# Interface substitutions in a minibinder against an Ostreococcus phosphotransfer protein

The starting design is a 63-residue minibinder that lies against a mostly helical surface of the histidine-containing phosphotransfer protein from Ostreococcus. All structures and binding effects described here are computed rather than measured, and may be mistaken.

Target sequence: MPGGSKSARGVAKPEEDGDADKEEETLEKLEARVKDEKDEALMAELLAMEKIAFDPTNTLLNRGQFNELLDLQTETEPDFMQEIVDMYCDDSHTMLDELKGILTEAEKRTTSGYDAARATLHKLRGASSTLGAEGIQNVCESIREAIVSESVDAMVKGPGSLEELENRLNELKTFLKKYVCVARECTVRKLAR

Starting binder sequence: LEPLHYANPEDRVLRRVLRRLIELKIAAGEIDEFLRMVREDPLISGEIVELAEEFVREVRAEQ

The predicted pose of the binder on its target:
């Protein structure tokens, strides 16, 4: 039984959705769909998202750390995870802009600029660690190493750079915004995982 | 306790998580055991321990 492949040949594949098309479903449409969905389908959707996110080869989210956060969301405070995700998305956006403003401009790559960039990387790594976002933690460490080596190309472009950091943050934010909508409804309905 | 490991006490995500965890532990009558575990965990900094103790006082004062 070949694992992971659901289609032995994968011939009919309209998998080429543009990212913009998928990202244009509003949170309002997602929320309405989730409220209309059957319990079993909600749980199946939640578990499917978790399987992808917690896959140890993916490094999107650590299962144990993220589940400890989910345990803090209860039916009496069902918006807890939404609040956490909103804070993280806002803060990580600001920190990414700060890093870009320093590391992509030669005049800013001074001793004091690098000190500020390292402080910002430390903060972003910390917030990401609280969520269990291992991939972002790893990229933060890689950028810190590039600063120590004074390798501008490694700071800005390619694997382990600001480019990867931005891509991983966008991936995580997109996942989290969808996940918390489904998880909130499961919490309100008292569905057991 | 993993969300508290290597945590930055100034991070507002962390602070919100810790506050909520403390609220739940107080409500469950488990706060003394929770504080003991936090104080004894070598991966949790003294600054986070102090923050946890501050939040316990704040939550109790609101009751």
């Amino acid at each position: 039984m070949p694992g992971g492949s659901k289609s032995a040949r994968g011939v009919a594949k309209p998998e080429e959705d543009g990212d913009a098309d998928k990202e244009e479903e509003t949170l309002e449409k997602l929320e309405a769909r989730v409220k209309d969905e059957k319990d079993e389908a909600l749980m199946a959707e939640l578990l499917a998202m978790e399987k992808i996110a917690f896959d140890p080869t993916n490094t999107l989210l650590n299962r144990g750390q993220f589940n400890e956060l989910l345990d803090l969301q209860t039916e009496t405070e069902p918006d807890f995870m939404q609040e956490i995700v909103d804070m993280y998305c806002d803060d990580s956006h600001t920190m990414l802009d700060e890093l870009k403003g320093i590391l992509t401009e030669a005049e800013k790559r001074t001793t004091s600029g690098y000190d500020a960039a390292r402080a910002t990387l430390h903060k972003l790594r910390g917030a990401s660690s609280t969520l269990g976002a291992e991939g972002i933690q790893n990229v933060c460490e890689s950028i810190r190493e590039a600063i120590v080596s004074e390798s501008v190309d490694a700071m800005v472009k390619g694997p382990g750079s600001l480019e990867e950091l931005e891509n991983r943050l966008n991936e995580l934010k997109t996942f989290l915004k969808k996940y918390v909508c489904v998880a909130r409804e499961c919490t309100v309905r008292k569905l057991a995982r | 306790l993993e969300p508290l490991h290597y945590a930055n006490p100034e991070d507002r995500v962390l602070r919100r998580v810790l506050r909520r965890l403390i609220e739940l532990k107080i409500a469950a009558g488990e706060i003394d055991e929770f504080l003991r575990m936090v104080r004894e965990d070598p991966l949790i900094s003294g600054e986070i321990v102090e923050l946890a103790e501050e939040f316990v006082r704040e939550v109790r004062a609101e009751q």

Binder helix 2 supplies most of the contacts. It runs from R12, beside target D91, across a nonpolar surface that includes target M87, I84, F80 and L72, to the target loop bearing T74 and E77. Binder helix 1 rests near target Q65, E68 and L69. Each variant is built on and compared with the reference, meaning the best design so far. Substitutions always refer to the binder.

## Helix 2 and the loop leading into it

The first variant is L14A+R16M. Binder L14 only grazes target T130, whereas R16 forms salt bridges with target E77 and E83 and lies against F80, I84 and M87. The variant is predicted to bind about as well as the starting design, which remains the reference. M16 gives up the salt bridges but keeps the packing, and A14 stays marginal. This suggests that the long aliphatic stem of arginine matters more here than its charge.

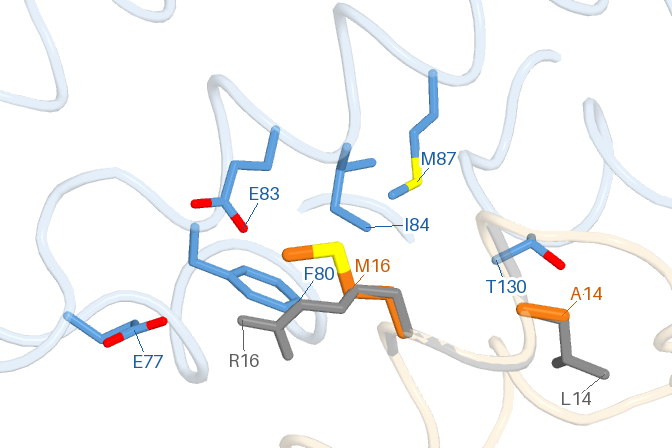
R16M and L14A near target E77, F80, E83, I84, M87 and T130, with old side chains gray, new ones orange and target residues blue. The close-ups each come from a single predicted structure, whose polar contacts are dashed; the description keeps to bonds found in a majority of the models.

N8L+V13L alters a loop asparagine that brushes target K123 and a valine seated on target M87, Y88 and T130. With this pair present, the binder's hold is expected to tighten, and the variant becomes the reference. L8 rests on target H122, while L13 keeps the partners of valine. Binder P3 also gains target T130, and Y6 gains target R125 and S129. Added nonpolar contact is a plausible cause, although this variant alone cannot apportion the credit.

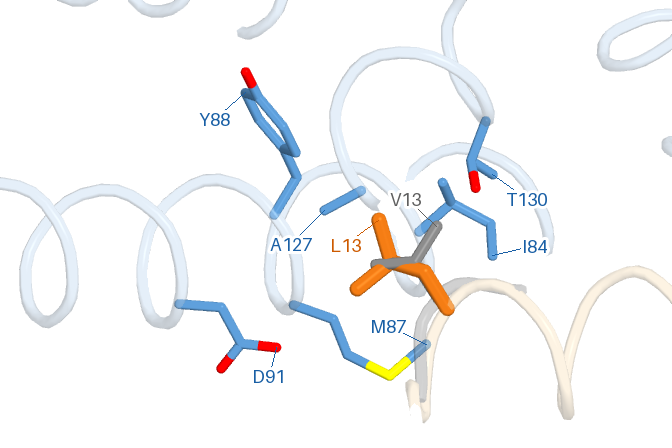
V13L among target I84, M87, Y88, A127 and T130.

In A7N+R16G, the original alanine touches target G126, and the arginine spans the target patch from E77 to M87. With both installed, the design is modelled as an inferior binder. N7 adds a hydrogen bond to target T130, but G16 scarcely reaches target F80 and I84. Glycine removes the packing that methionine preserves and tends to destabilize helices, either of which could explain the decline.

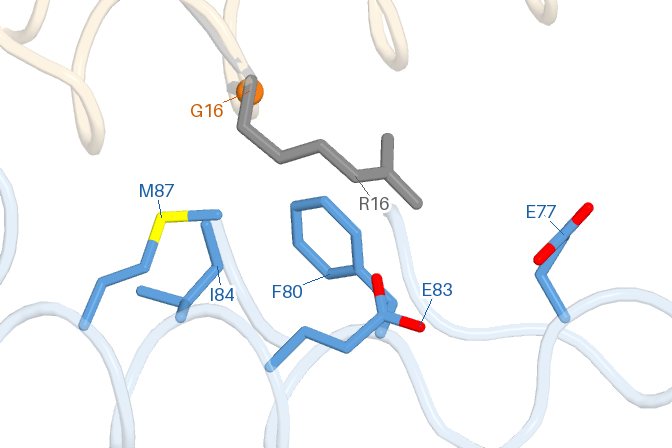
R16G beside target E77, F80, E83, I84 and M87.

D11S+L13V replaces an aspartate that skims target K123, G126 and A127, and reverts the leucine on target M87, Y88 and T130. Versus the reference, this is probably an equally good binder, and it is not adopted. S11 remains peripheral and V13 meets the same partners, while binder Y6 loses its packing. The tolerated reversion points to N8L as the likelier source of the earlier gain, unless D11S masks a cost.

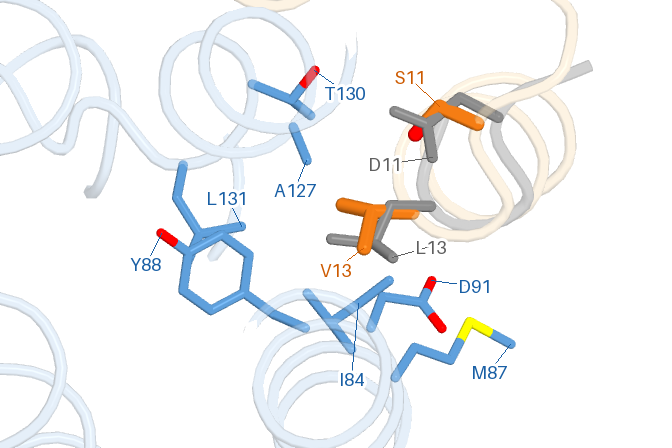
L13V and D11S near target M87, Y88, D91, A127 and T130.

R16G+R20K again changes the arginine over target F80 and I84, now together with R20. That residue lies on target L72 and F80, pairs with target E77, and hydrogen-bonds to target T74 and the L72 backbone. Predicted binding is diminished. K20 retains the salt bridge and much of the packing but neither hydrogen bond, and G16 makes little contact. Because R16G may suffice to explain the loss, the cost of lysine is uncertain.

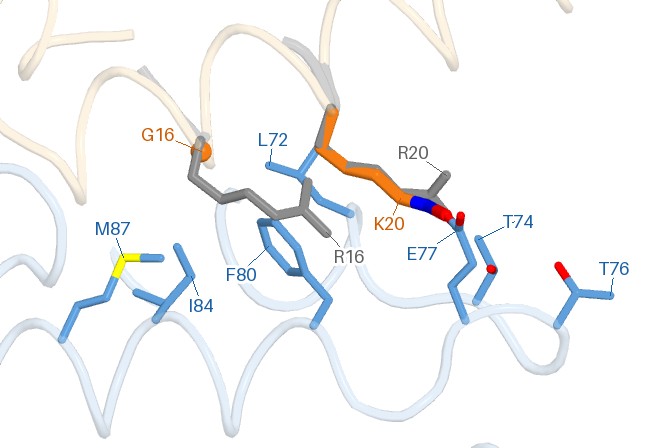
R20K and R16G with target L72, T74, E77, F80, I84 and M87.

R12K+V17R changes an arginine that touches target M87 and pairs with D91, and a valine set against target L69 and I84. Computed affinity stands below that of the reference. K12 keeps only the salt bridge. R17 reaches target E68 and the T130 backbone and still touches L69, but leaves I84. The new polar bonds may not repay the cost of placing a large charged group in a nonpolar site, though R12K could contribute.

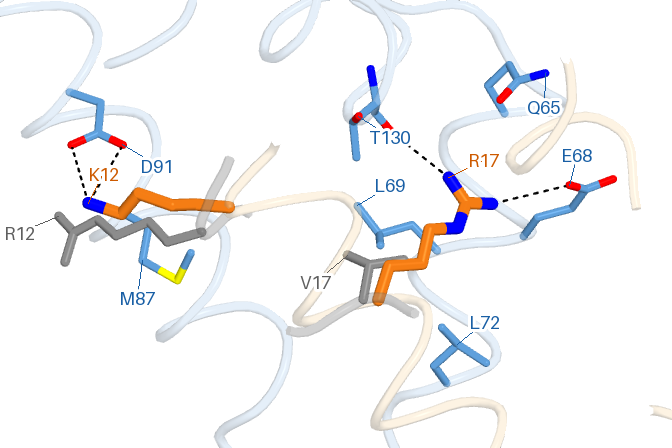
V17R and R12K near target E68, L69, M87, D91 and T130.

R20A+L24E replaces the arginine bonded to target L72, T74 and E77, and a leucine that also rests on L72. The variant is expected to bind more weakly than the reference. A20 contacts only target F80, E24 stays on target L72, and binder R16 loses its salt bridge to target E77. Loss of the R20 network is the likely cause, perhaps compounded by an added carboxylate near an acidic surface.

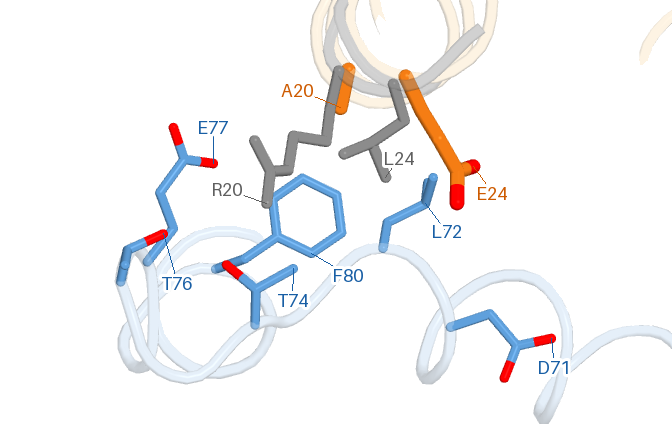
R20A and L24E beside target D71, L72, T74, E77 and F80.

R12D+R16V changes the arginine paired with target D91 and the one paired with target E77 and E83. With these substitutions present, the modelled hold on the target loosens greatly. D12 hardly meets target M87, while V16 still touches target F80, I84 and M87. Neither forms a salt bridge. Aspartate may be repelled by target D91, and the short, β-branched valine probably suits this helix less well than methionine does.

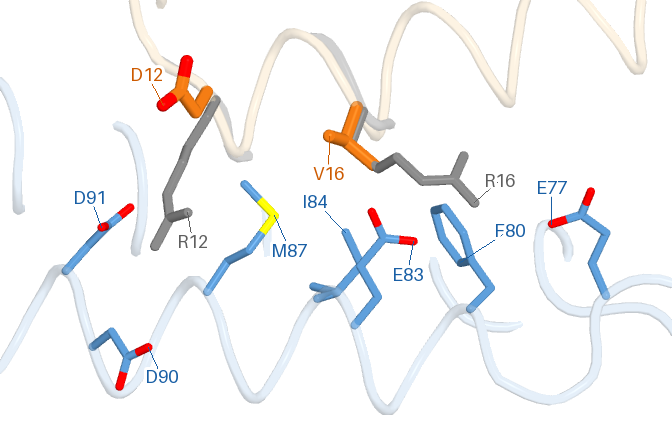
R16V and R12D with target E77, F80, E83, I84, M87 and D91.

## The N-terminal segment and the flanks of helix 2

E2R+L21K alters a glutamate lying against target Q65 and a leucine on target L72. With both installed, the design is predicted to be a roughly equivalent binder, so the N8L+V13L reference stands. Each new side chain keeps its predecessor's partner. These positions seem to tolerate positive charge, presumably because the aliphatic stems supply the contact while the tips remain solvated.

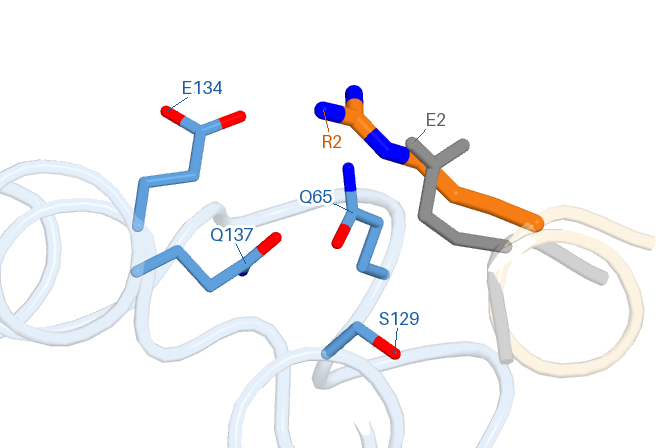
E2R near target Q65, S129, E134 and Q137.

In P3A+R12E, the original proline sits on target S129 and T130, and the arginine engages target M87 and D91. Versus the reference, the variant is predicted to be the weaker binder. Both new residues make only glancing contact. Reduced packing by helix 1 and repulsion between binder E12 and target D91 are both plausible, and the two cannot be separated here.

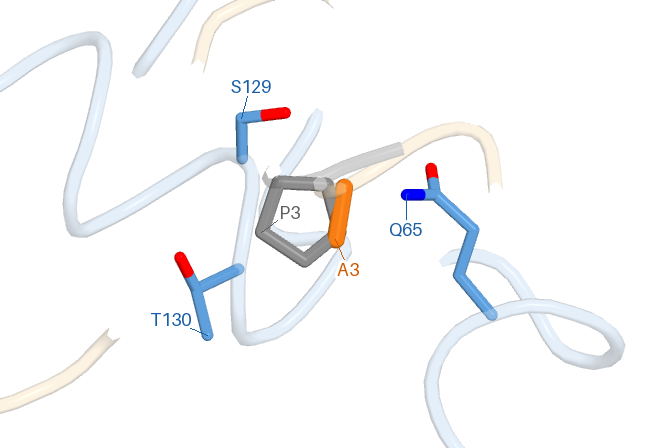
P3A beside target Q65, S129 and T130.

R12L+R16G replaces the arginine at target M87 and D91 along with the one covering target F80, E83 and I84. Computed binding is sharply diminished. L12 only brushes target M87, and G16 only F80, leaving successive helical turns with almost no grip. The loss is larger than in the other R16G variants, which hints that leucine is poorly suited beside target D91, or that R12 matters more once R16 is gone.

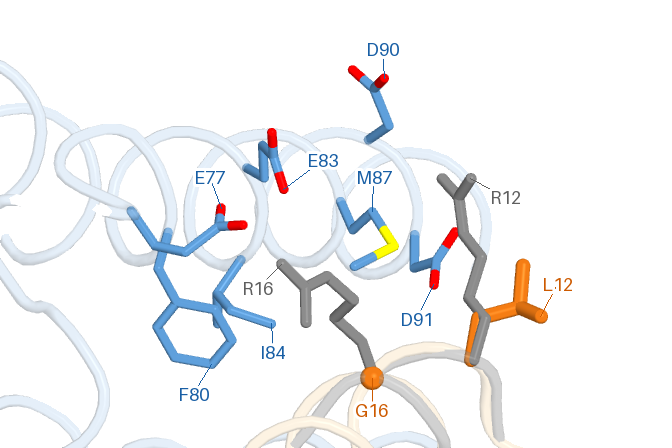
R16G and R12L near target E77, F80, E83, I84, M87 and D91.

L8R+L24F changes the leucines resting on target H122 and L72, respectively. Predicted affinity falls below that of the reference. R8 still meets target H122, and F24 extends to target T74 as well as L72, while binder E2 and A7 lose their packing. The contacts do not clearly explain the result. One possibility is that arginine is unwelcome near the basic target residues K123 and R125.

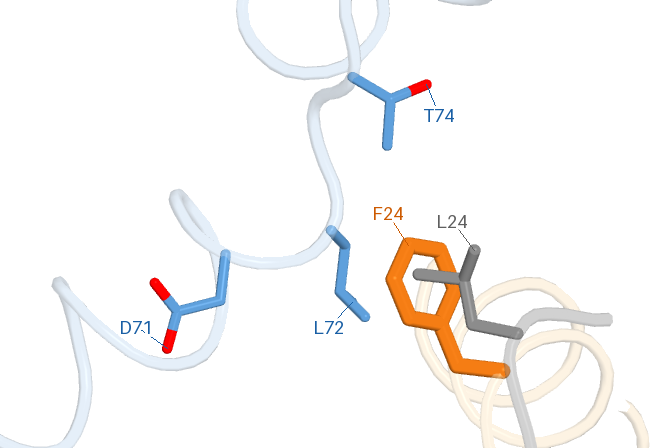
L24F with target D71, L72 and T74.

E2Y+L8F puts aromatic rings in place of the glutamate on target Q65 and the leucine on target H122. The variant is expected to show weaker binding than the reference. Y2 keeps its partner and adds a hydrogen bond to target Q137, whereas F8 shifts from target H122 to K123. Binder Y6 also leaves target R125. A rigid ring may fit position 8 less well than an aliphatic chain, although E2Y may share responsibility.

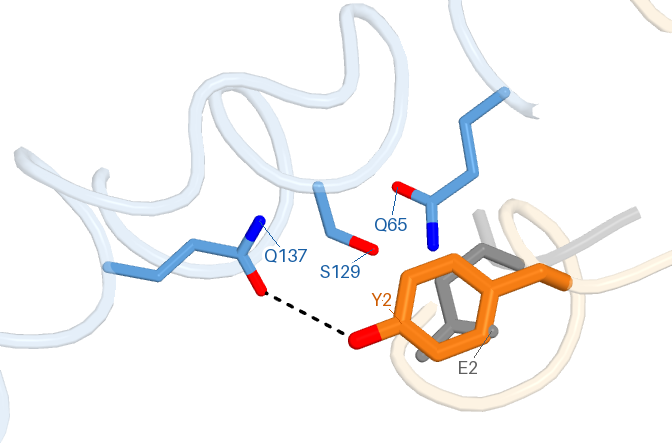
E2Y beside target Q65, S129 and Q137.

P3W+L8I replaces the proline on target S129 and T130 and the leucine on target H122. With this pair present, the binder's hold is predicted to tighten, and both substitutions pass into the new reference. W3 lies across target Q65 and T130 and makes a backbone hydrogen bond to S129, while I8 stays on target H122. Binder L13 gains target I84 and A127, but it does so in some weaker variants too. The broad indole surface is a likelier explanation, though neither substitution is tested alone.

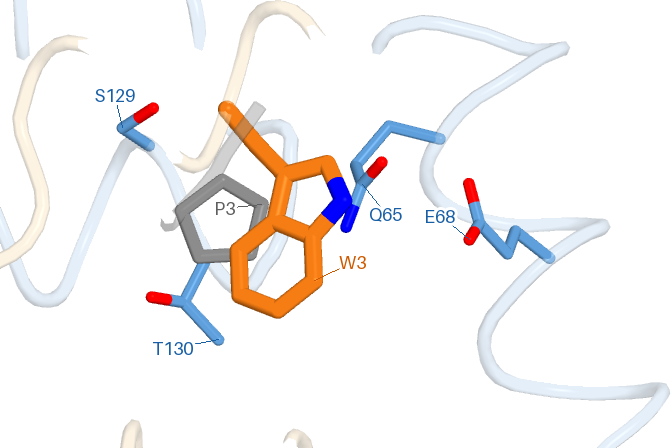
P3W among target Q65, E68, S129 and T130.

## The central face of helix 2

In V17H+R20F, the original valine contacts target L69, I84 and T130, and the arginine bonds to target L72, T74 and E77. With both installed, the design is modelled as a far inferior binder. H17 touches only target L69 and L72. F20 preserves the packing of arginine but none of its polar bonds, and binder W3 loses its hydrogen bond to target S129 while gaining one to E68. Position 20 probably needs more than bulk, and histidine may be too large and polar for position 17.

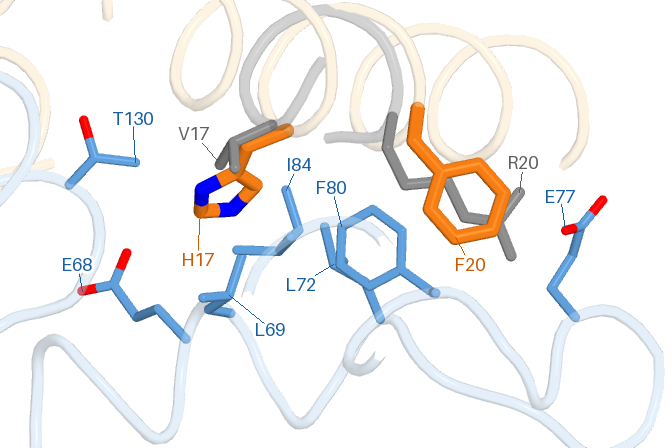
R20F and V17H with target L69, L72, E77, F80, I84 and T130.

R12S+L14V changes the arginine engaging target M87 and D91, and a leucine at the fringe of target T130. Versus the reference, the variant is predicted to be about as good a binder, and it is not carried forward. S12 and V14 make only faint contact. The salt bridge to target D91 therefore appears dispensable in this background, so the earlier losses involving position 12 more likely reflect the particular replacement or its accompanying substitution.

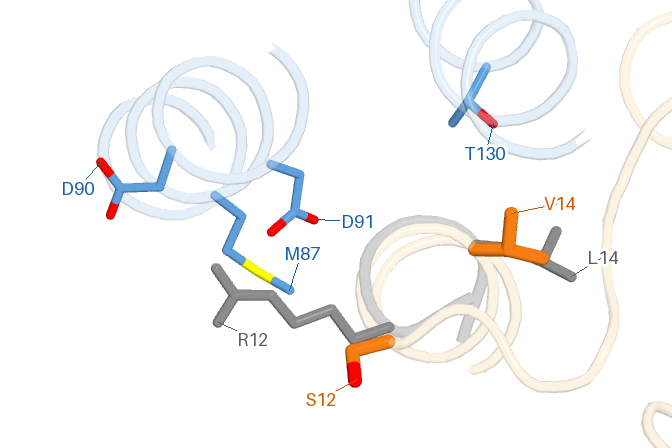
R12S and L14V near target M87, D90, D91 and T130.

## The assembled interface

The best design overall carries P3W+L8I+V13L. It is predicted to bind better than the starting design, and its interface is modelled with confidence.

Final binder sequence: LEWLHYAIPEDRLLRRVLRRLIELKIAAGEIDEFLRMVREDPLISGEIVELAEEFVREVRAEQ

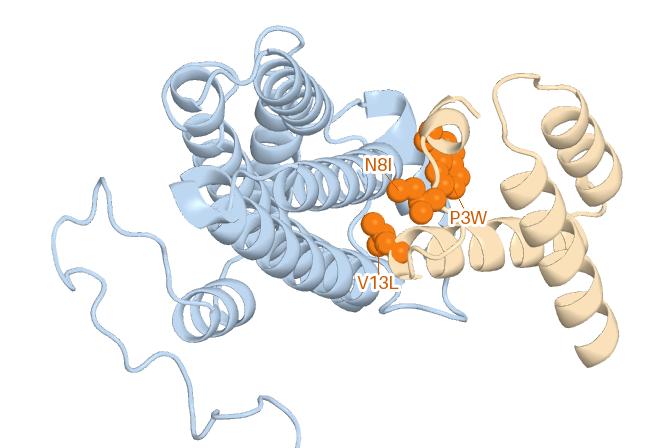
The final complex, with the target pale blue, the binder pale orange and side chains that differ from the start as orange spheres.

The predictions favor a helix that covers the target's nonpolar surface and reaches its acidic border. Binder position 16 appears to need a long side chain, arginine or methionine, over target F80, I84 and M87. Position 20 does best as arginine, which combines packing with bonds to the target loop. Between and beside them, aliphatic residues are favored: leucine or valine at 13 and valine at 17. Nearer the N-terminus, the predictions favor tryptophan at 3, against target Q65 and T130, and leucine or isoleucine at 8, against target H122. Binder positions 2, 11, 14 and 21 accept at least some change, and 12 accepts serine.

The predictions disfavor glycine or valine at 16, replacement of R20, large polar residues at 17, acidic residues or leucine at 12, and arginine or phenylalanine at 8. Because every variant pairs two substitutions, each of these single-position preferences remains an inference.